Mutating a minibinder against bacterial acylphosphatase

The target is a bacterial acylphosphatase: MLARHLILHGKVQGVFYRNWTVETARSLGLAGWVRNLADGTVEAHLEGDEGKVARMIEAMRDGPPRARVDRIEQRDAAPQTLQSFERR

The starting minibinder is: SHHEVSREDQELLRKLRRQVREAARAFIAAIRAGSSEVPLQEQELRSAIGDFVIAVEDVVERVLAQ

Co-folded model of the target and the binder:
């Protein structure tokens, strides 16, 4: 079980990023959440299998077609033992 | 042929439409109250609208590809 906290910068709000993130994380069997922040960034918590978390982060660098991800800040996070991946 | 919208797409559109409606109500309430939250509520509303428009466009493409 690995957990990571992310802040995504770029054109990431209003471009279906959160819904794309939920769909993709669930397809990888990950738990966590994703939300918009007031400063225009997207915040996410990913938890699950280490290899699947890494694959998710690589997919998030591309995102959905209309997104432009300029930078991802990452840090280790404490697992929250979540049962699902949700949009907040 | 007959075009159909999948159950999953119908549910997605209903959910995103609800999110737009809720964001619009919050924005209008903030305006009426003279709240300092007006810029935040505008940002949330615009984001919800963007998500919904993209979902509609994608559903239209899926339906027309049948």
């Amino acid at each position: 079980m690995l957990a990571r906290h992310l802040i995504l910068h770029g054109k990431v709000q209003g471009v279906f990023y959160r819904n794309w993130t939920v769909e993709t994380a669930r397809s990888l069997g990950l738990a966590g959440w994703v939300r918009n922040l007031a400063d225009g960034t997207v915040e996410a918590h990913l938890e699950g299998d280490e290899g699947k978390v890494a694959r998710m982060i690589e997919a998030m660098r591309d995102g959905p077609p209309r997104a432009r991800v300029d930078r991802i800040e990452q840090r280790d996070a404490a697992p929250q033992t979540l049962q699902s991946f949700e949009r907040r | 042929s007959h075009h159909e919208v999948s159950r999953e797409d119908q549910e997605l559109l209903r959910k995103l439409r609800r999110q737009v409606r809720e964001a619009a109500r919050a924005f209008i309430a903030a305006i009426r109250a003279g709240s300092s939250e007006v810029p935040l509520q505008e940002q949330e509303l615009r984001s919800a609208i963007g998500d919904f428009v993209i979902a509609v466009e994608d559903v239209v493409e899926r339906v027309l590809a049948q």

All structures and outcomes described here are computed predictions, and none has been verified by measurement.

The first variant carries binder mutations E44M and D51S and is predicted to diminish binding sharply. E44 only grazes target N36, but D51 lies against target G14 and F16, hydrogen-bonds to the F16 backbone and forms a salt bridge with R18. The variant has no reliable pose. Losing the aspartate is the likelier cause, though the pair does not isolate it. The starting design remains the incumbent.

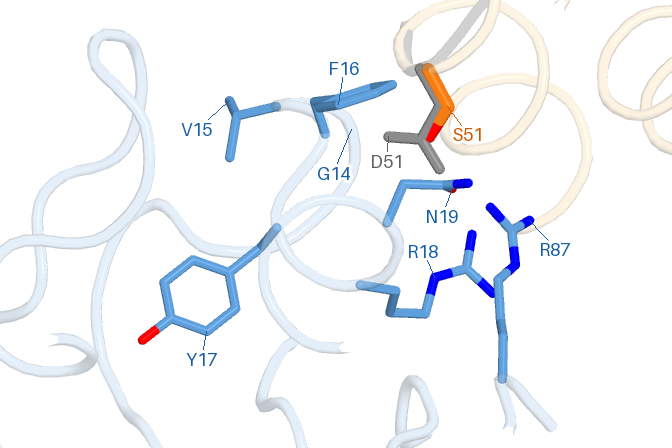
D51S laid onto the earlier pose near target G14, F16 and R18, with the old side chain gray, the new one orange and target residues blue. Only one of the repeated predictions is pictured each time, with dashes for its possible hydrogen bonds; only those that persist from model to model count as bonds in the text.

Q43I with I54Y comes out behind in the prediction. Binder Q43 hydrogen-bonds to target Q13 and the backbone of L37 and A38, while binder I54 rests against target V15 and R66. An isoleucine side chain cannot make those bonds, and tyrosine may crowd its neighbours, but the variant's placement is too uncertain to tell.

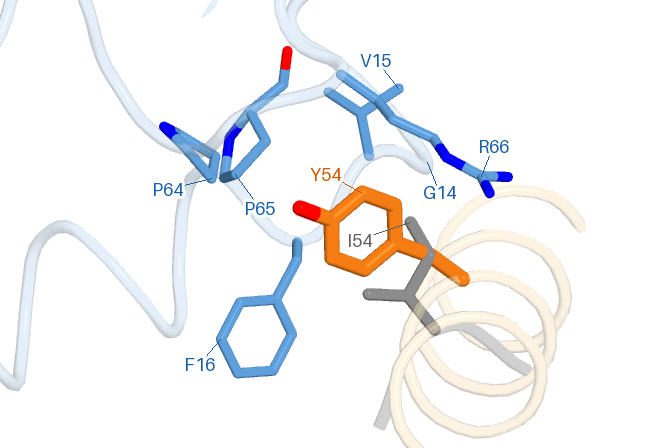
I54Y beside target V15, F16 and R66.

L16Y with E57D is predicted to destabilize the complex greatly. In the incumbent, L16 touches target F16 and E57 forms a salt bridge with target R66. No dependable pose emerges, and either the bulkier ring or the shorter reach of aspartate could be responsible.

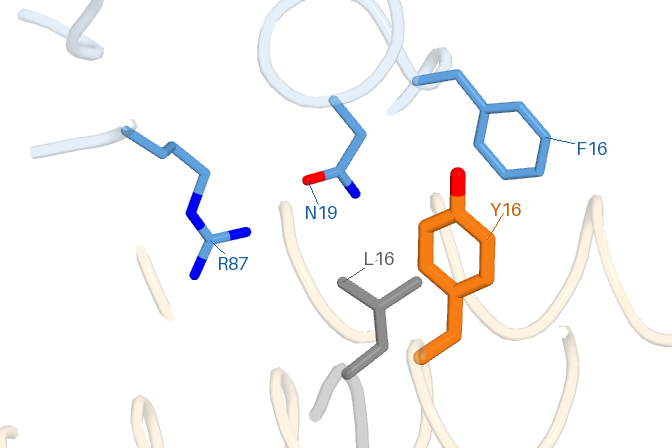
L16Y beside target F16, N19 and R87.

R7E leaves predicted binding about unchanged and is not kept. Neither side chain at this position in the binder's first helix makes lasting contact with the target, which probably explains why a charge reversal matters so little.

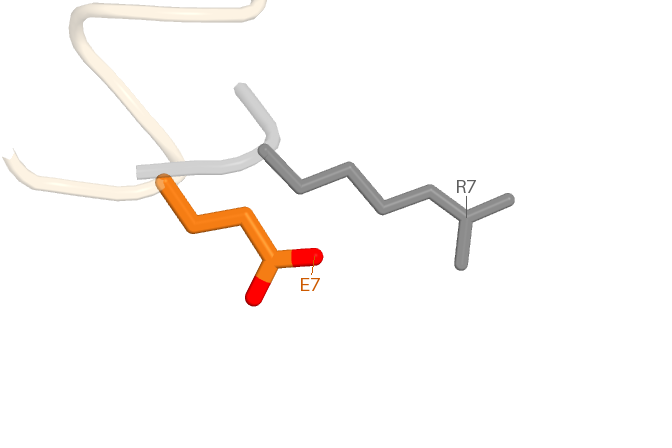
R7E, with no target residue near enough to draw.

With D58K alone, the modelled interface deteriorates severely. D58, in the binder's second helix, forms a salt bridge with target R66. Lysine removes that attraction and brings a like charge toward the arginine, plausibly explaining why the binder no longer settles into a clear pose.

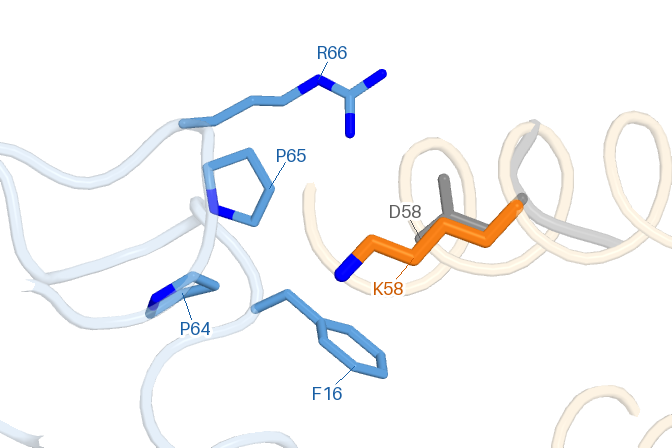
D58K laid onto the earlier pose, near target F16 and R66.

Q43S is predicted to weaken binding. Where glutamine bonds to target Q13 and the L37 and A38 backbone, serine only brushes Q13, apparently too short to span the gap. Binder D51 also loses its salt bridge to target R18.

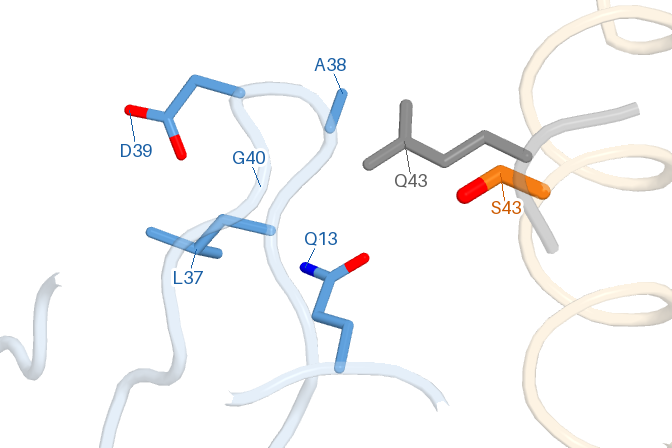
Q43S beside target Q13, L37 and A38.

Q19E is predicted to strengthen binding and becomes the incumbent. The glutamine, in the first helix, touches and hydrogen-bonds to target R87. Glutamate has nearly the same shape and turns this into a salt bridge. That gain seems to outweigh several costs: binder K15 now sits near the like-charged R87, binder Q43 stops packing against target A38, and binder S47 loses its hydrogen bond to target R18.

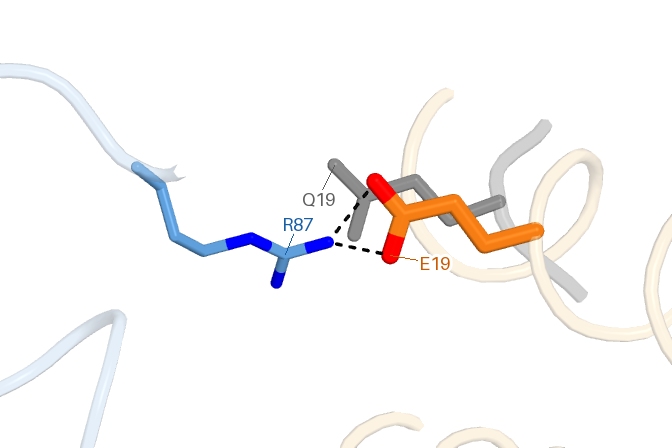
Q19E beside target R87.

On this background, L16G with D51S comes out far behind in the prediction. Binder L16 now only skims the target, whereas D51 bonds to the backbone of target V15 and F16 and pairs with R18. The variant cannot be placed reliably. Serine lacks the charge for that network, and glycine may also loosen the first helix.

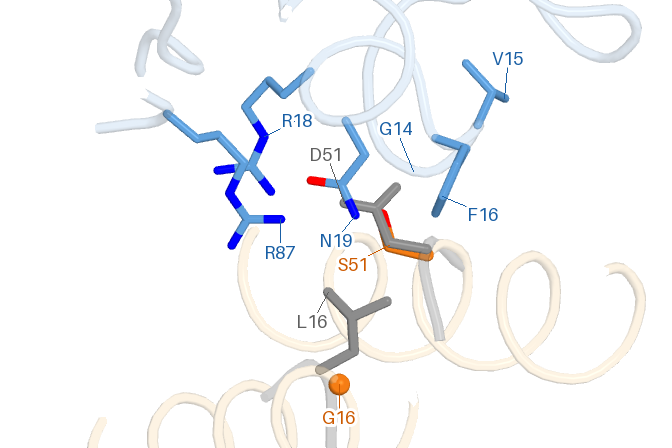
L16G and D51S laid onto the earlier pose, near target V15, F16, R18 and N19.

Q43K with D51L is predicted to weaken binding drastically. Leucine cannot reproduce the polar contacts of binder D51, and lysine is unlikely to match the hydrogen bonds of binder Q43 to target Q13, L37 and A38. With no trustworthy pose, their separate effects remain unclear.

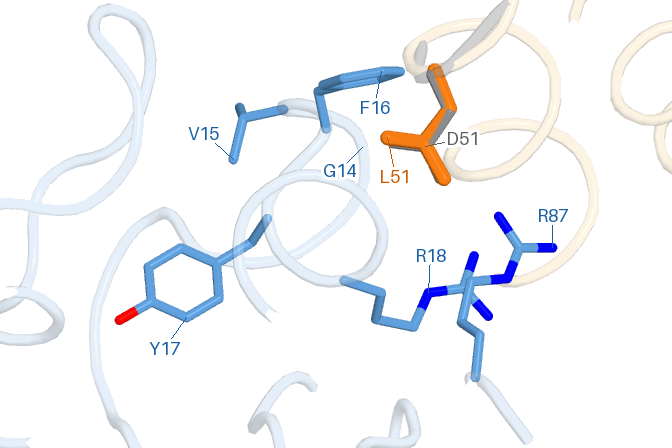
D51L laid onto the earlier pose, near target V15, F16 and R18.

K15Q with D51S is predicted to destabilize the complex severely. Removing the charge of binder K15 might ease repulsion with target R87, but any benefit is hidden, and again no clear pose forms. The common factor in this and the previous two variants is the loss of binder D51.

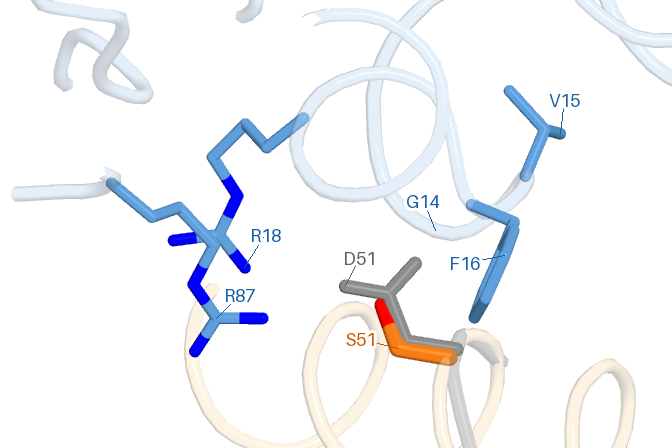
D51S laid onto the earlier pose, near target F16, R18 and R87.

Under S47D and E57D, the modelled interface deteriorates greatly. Binder S47 hydrogen-bonds to target N36 and the G14 backbone, and binder E57 pairs with target R66. A charged aspartate cannot donate a hydrogen bond as serine can, and at 57 it may fall short of the arginine. The pose is too uncertain to confirm either idea.

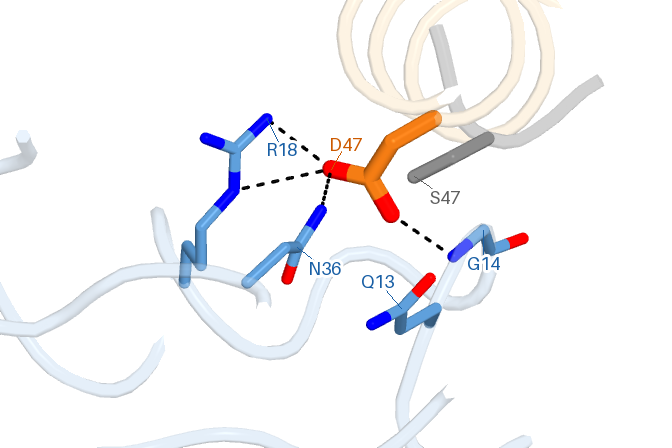
S47D beside target Q13, G14, R18 and N36.

S47N with R62K is predicted to boost binding, and both mutations enter the incumbent. N47 trades serine's bonds for a hydrogen bond to target Q13 and packing against Q13 and G14. Binder D51 regains contact with G14, while binder Q43 loses its bonds to Q13 and the A38 backbone. Position 62 has no lasting target contact with either residue, so the new amide is the likelier contributor, although it is not tested alone.

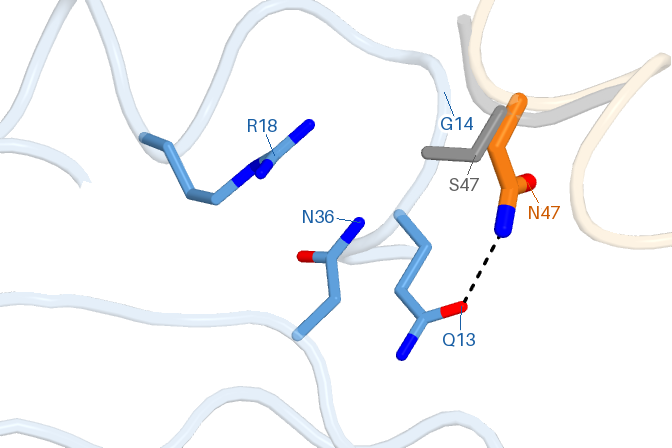
S47N beside target Q13, G14, R18 and N36.

Q41K with D58K comes out ahead in the prediction, and both are carried forward. Binder position 41 makes no persistent target contact before or after. By now D58 has lost its salt bridge and only grazes target F16 and R66, and the lysine lies against F16, presumably through its long hydrocarbon stem. The earlier D58K removed a working charge pair, whereas here there is little to lose. That may explain the reversal, though a contribution from Q41K cannot be excluded.

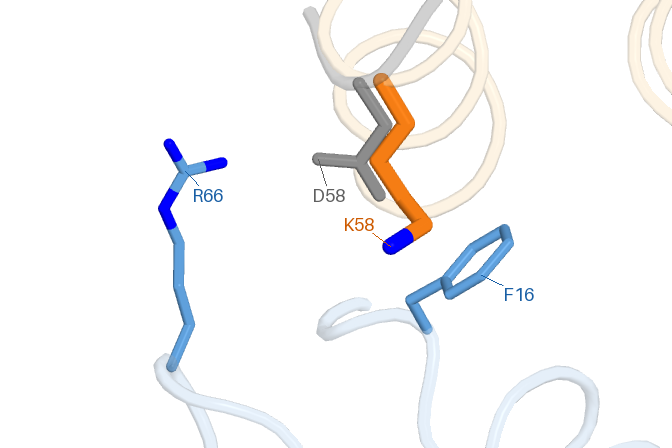
D58K beside target F16 and R66.

I54E is predicted to diminish binding steeply. Isoleucine nestles against target V15, F16 and R66. Glutamate keeps the last two contacts and adds a salt bridge to R66, but loses V15, and a salt bridge that binder D51 now makes with target R87 also disappears. A new charge pair apparently cannot replace nonpolar packing on this patch.

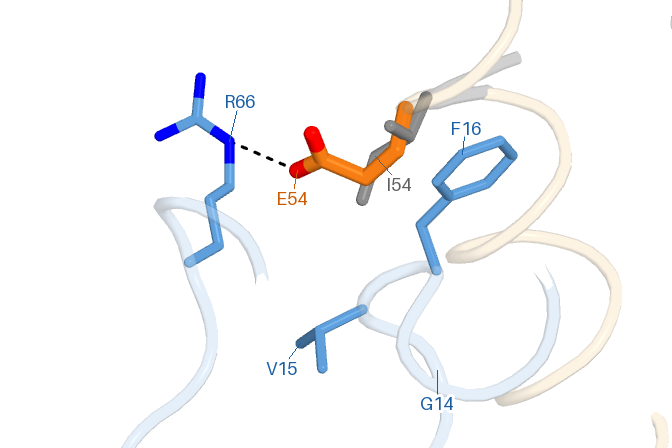
I54E beside target V15, F16 and R66.

N47E with E57M comes out far behind in the prediction. The first mutation puts a longer, charged side chain where asparagine fits against target Q13 and G14, and the second removes the charge that pairs with target R66. Either could account for the lack of a settled pose.

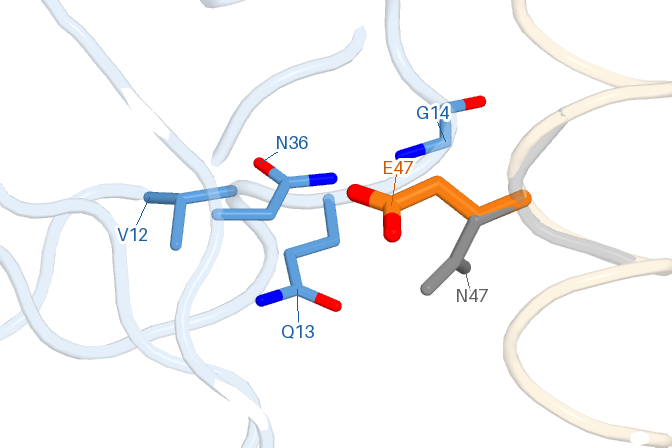
N47E laid onto the earlier pose, near target Q13, G14 and N36.

G50A with I54E is predicted to weaken binding greatly. Alanine makes fuller contact with target G14 than glycine does, and binder E19 gains a salt bridge to target R18, but binder D51 loses its packing against G14. E54 again pairs with target R66 and gives up V15. Given its result alone, I54E probably drives the loss.

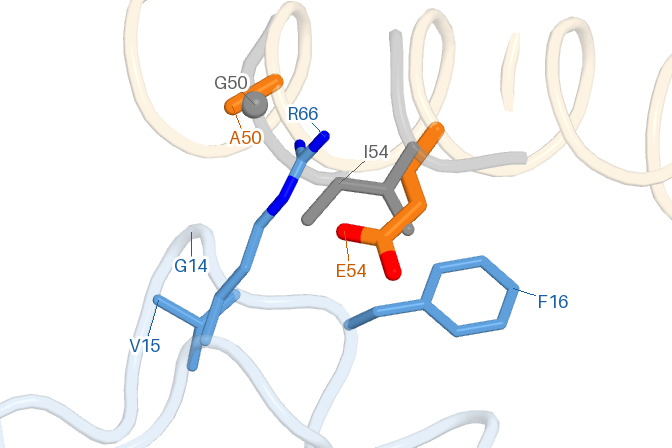
G50A and I54E beside target G14, V15, F16 and R66.

L16D with K58Y comes out about level in the prediction, so the incumbent stays. Where leucine hardly reaches the target, D16 hydrogen-bonds to target N19 and forms a salt bridge with R87. Y58 keeps the contact with target F16 and also touches and hydrogen-bonds to E23. Binder L12 and K15 gain contacts with N19 and R87 respectively, while binder D51 loses its bridge to R87. The contacts do not explain why so many additions bring no net gain.

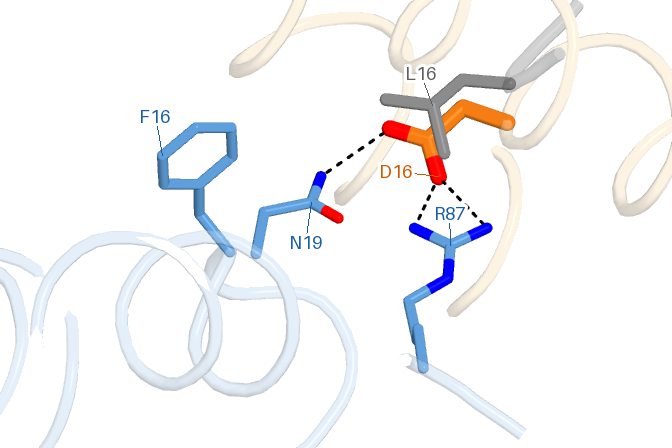
L16D beside target F16, N19 and R87.

The best design overall carries Q19E, Q41K, S47N, D58K and R62K. It comes out far ahead of the start in the prediction, and its interface is modelled with confidence.

Its sequence is: SHHEVSREDQELLRKLRREVREAARAFIAAIRAGSSEVPLKEQELRNAIGDFVIAVEKVVEKVLAQ

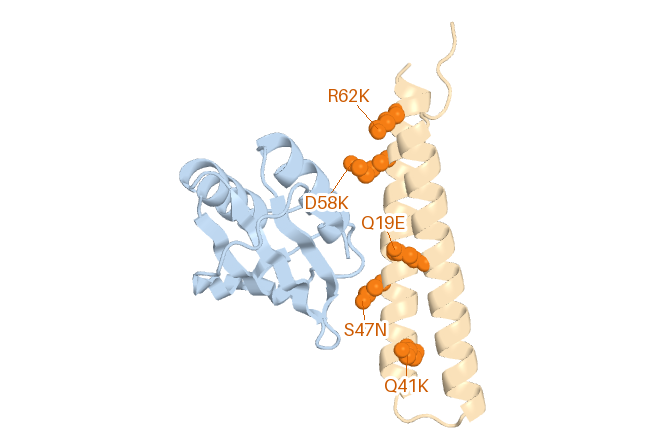
The final complex, with the target pale blue, the binder pale orange and side chains that differ from the start as orange spheres.

The predictions favor a binder whose second helix covers the target loop from Q13 to F16, with acidic side chains meeting the surrounding arginines. Aspartate at binder position 51 appears central, bonding to the target's V15 and F16 backbone and pairing with R18 and R87. Position 54 suits a nonpolar residue such as isoleucine against target V15 and F16. Glutamates at binder positions 19 and 57 meet target R87 and R66 respectively, and a neutral amide at 47 fits target Q13 and G14. Binder L12, A55 and K58 complete the packing around F16, and binder L40 touches target A38.

The predictions disfavor glutamate at 54, even when it forms a salt bridge. They also disfavor replacing D51 or E57 and placing an acid at 47, although those changes appear only in paired mutations. Shortening Q43 or reversing the charge of D58 is predicted to be costly while those residues hold their polar contacts, so each mutation is best judged against the contacts of the current design.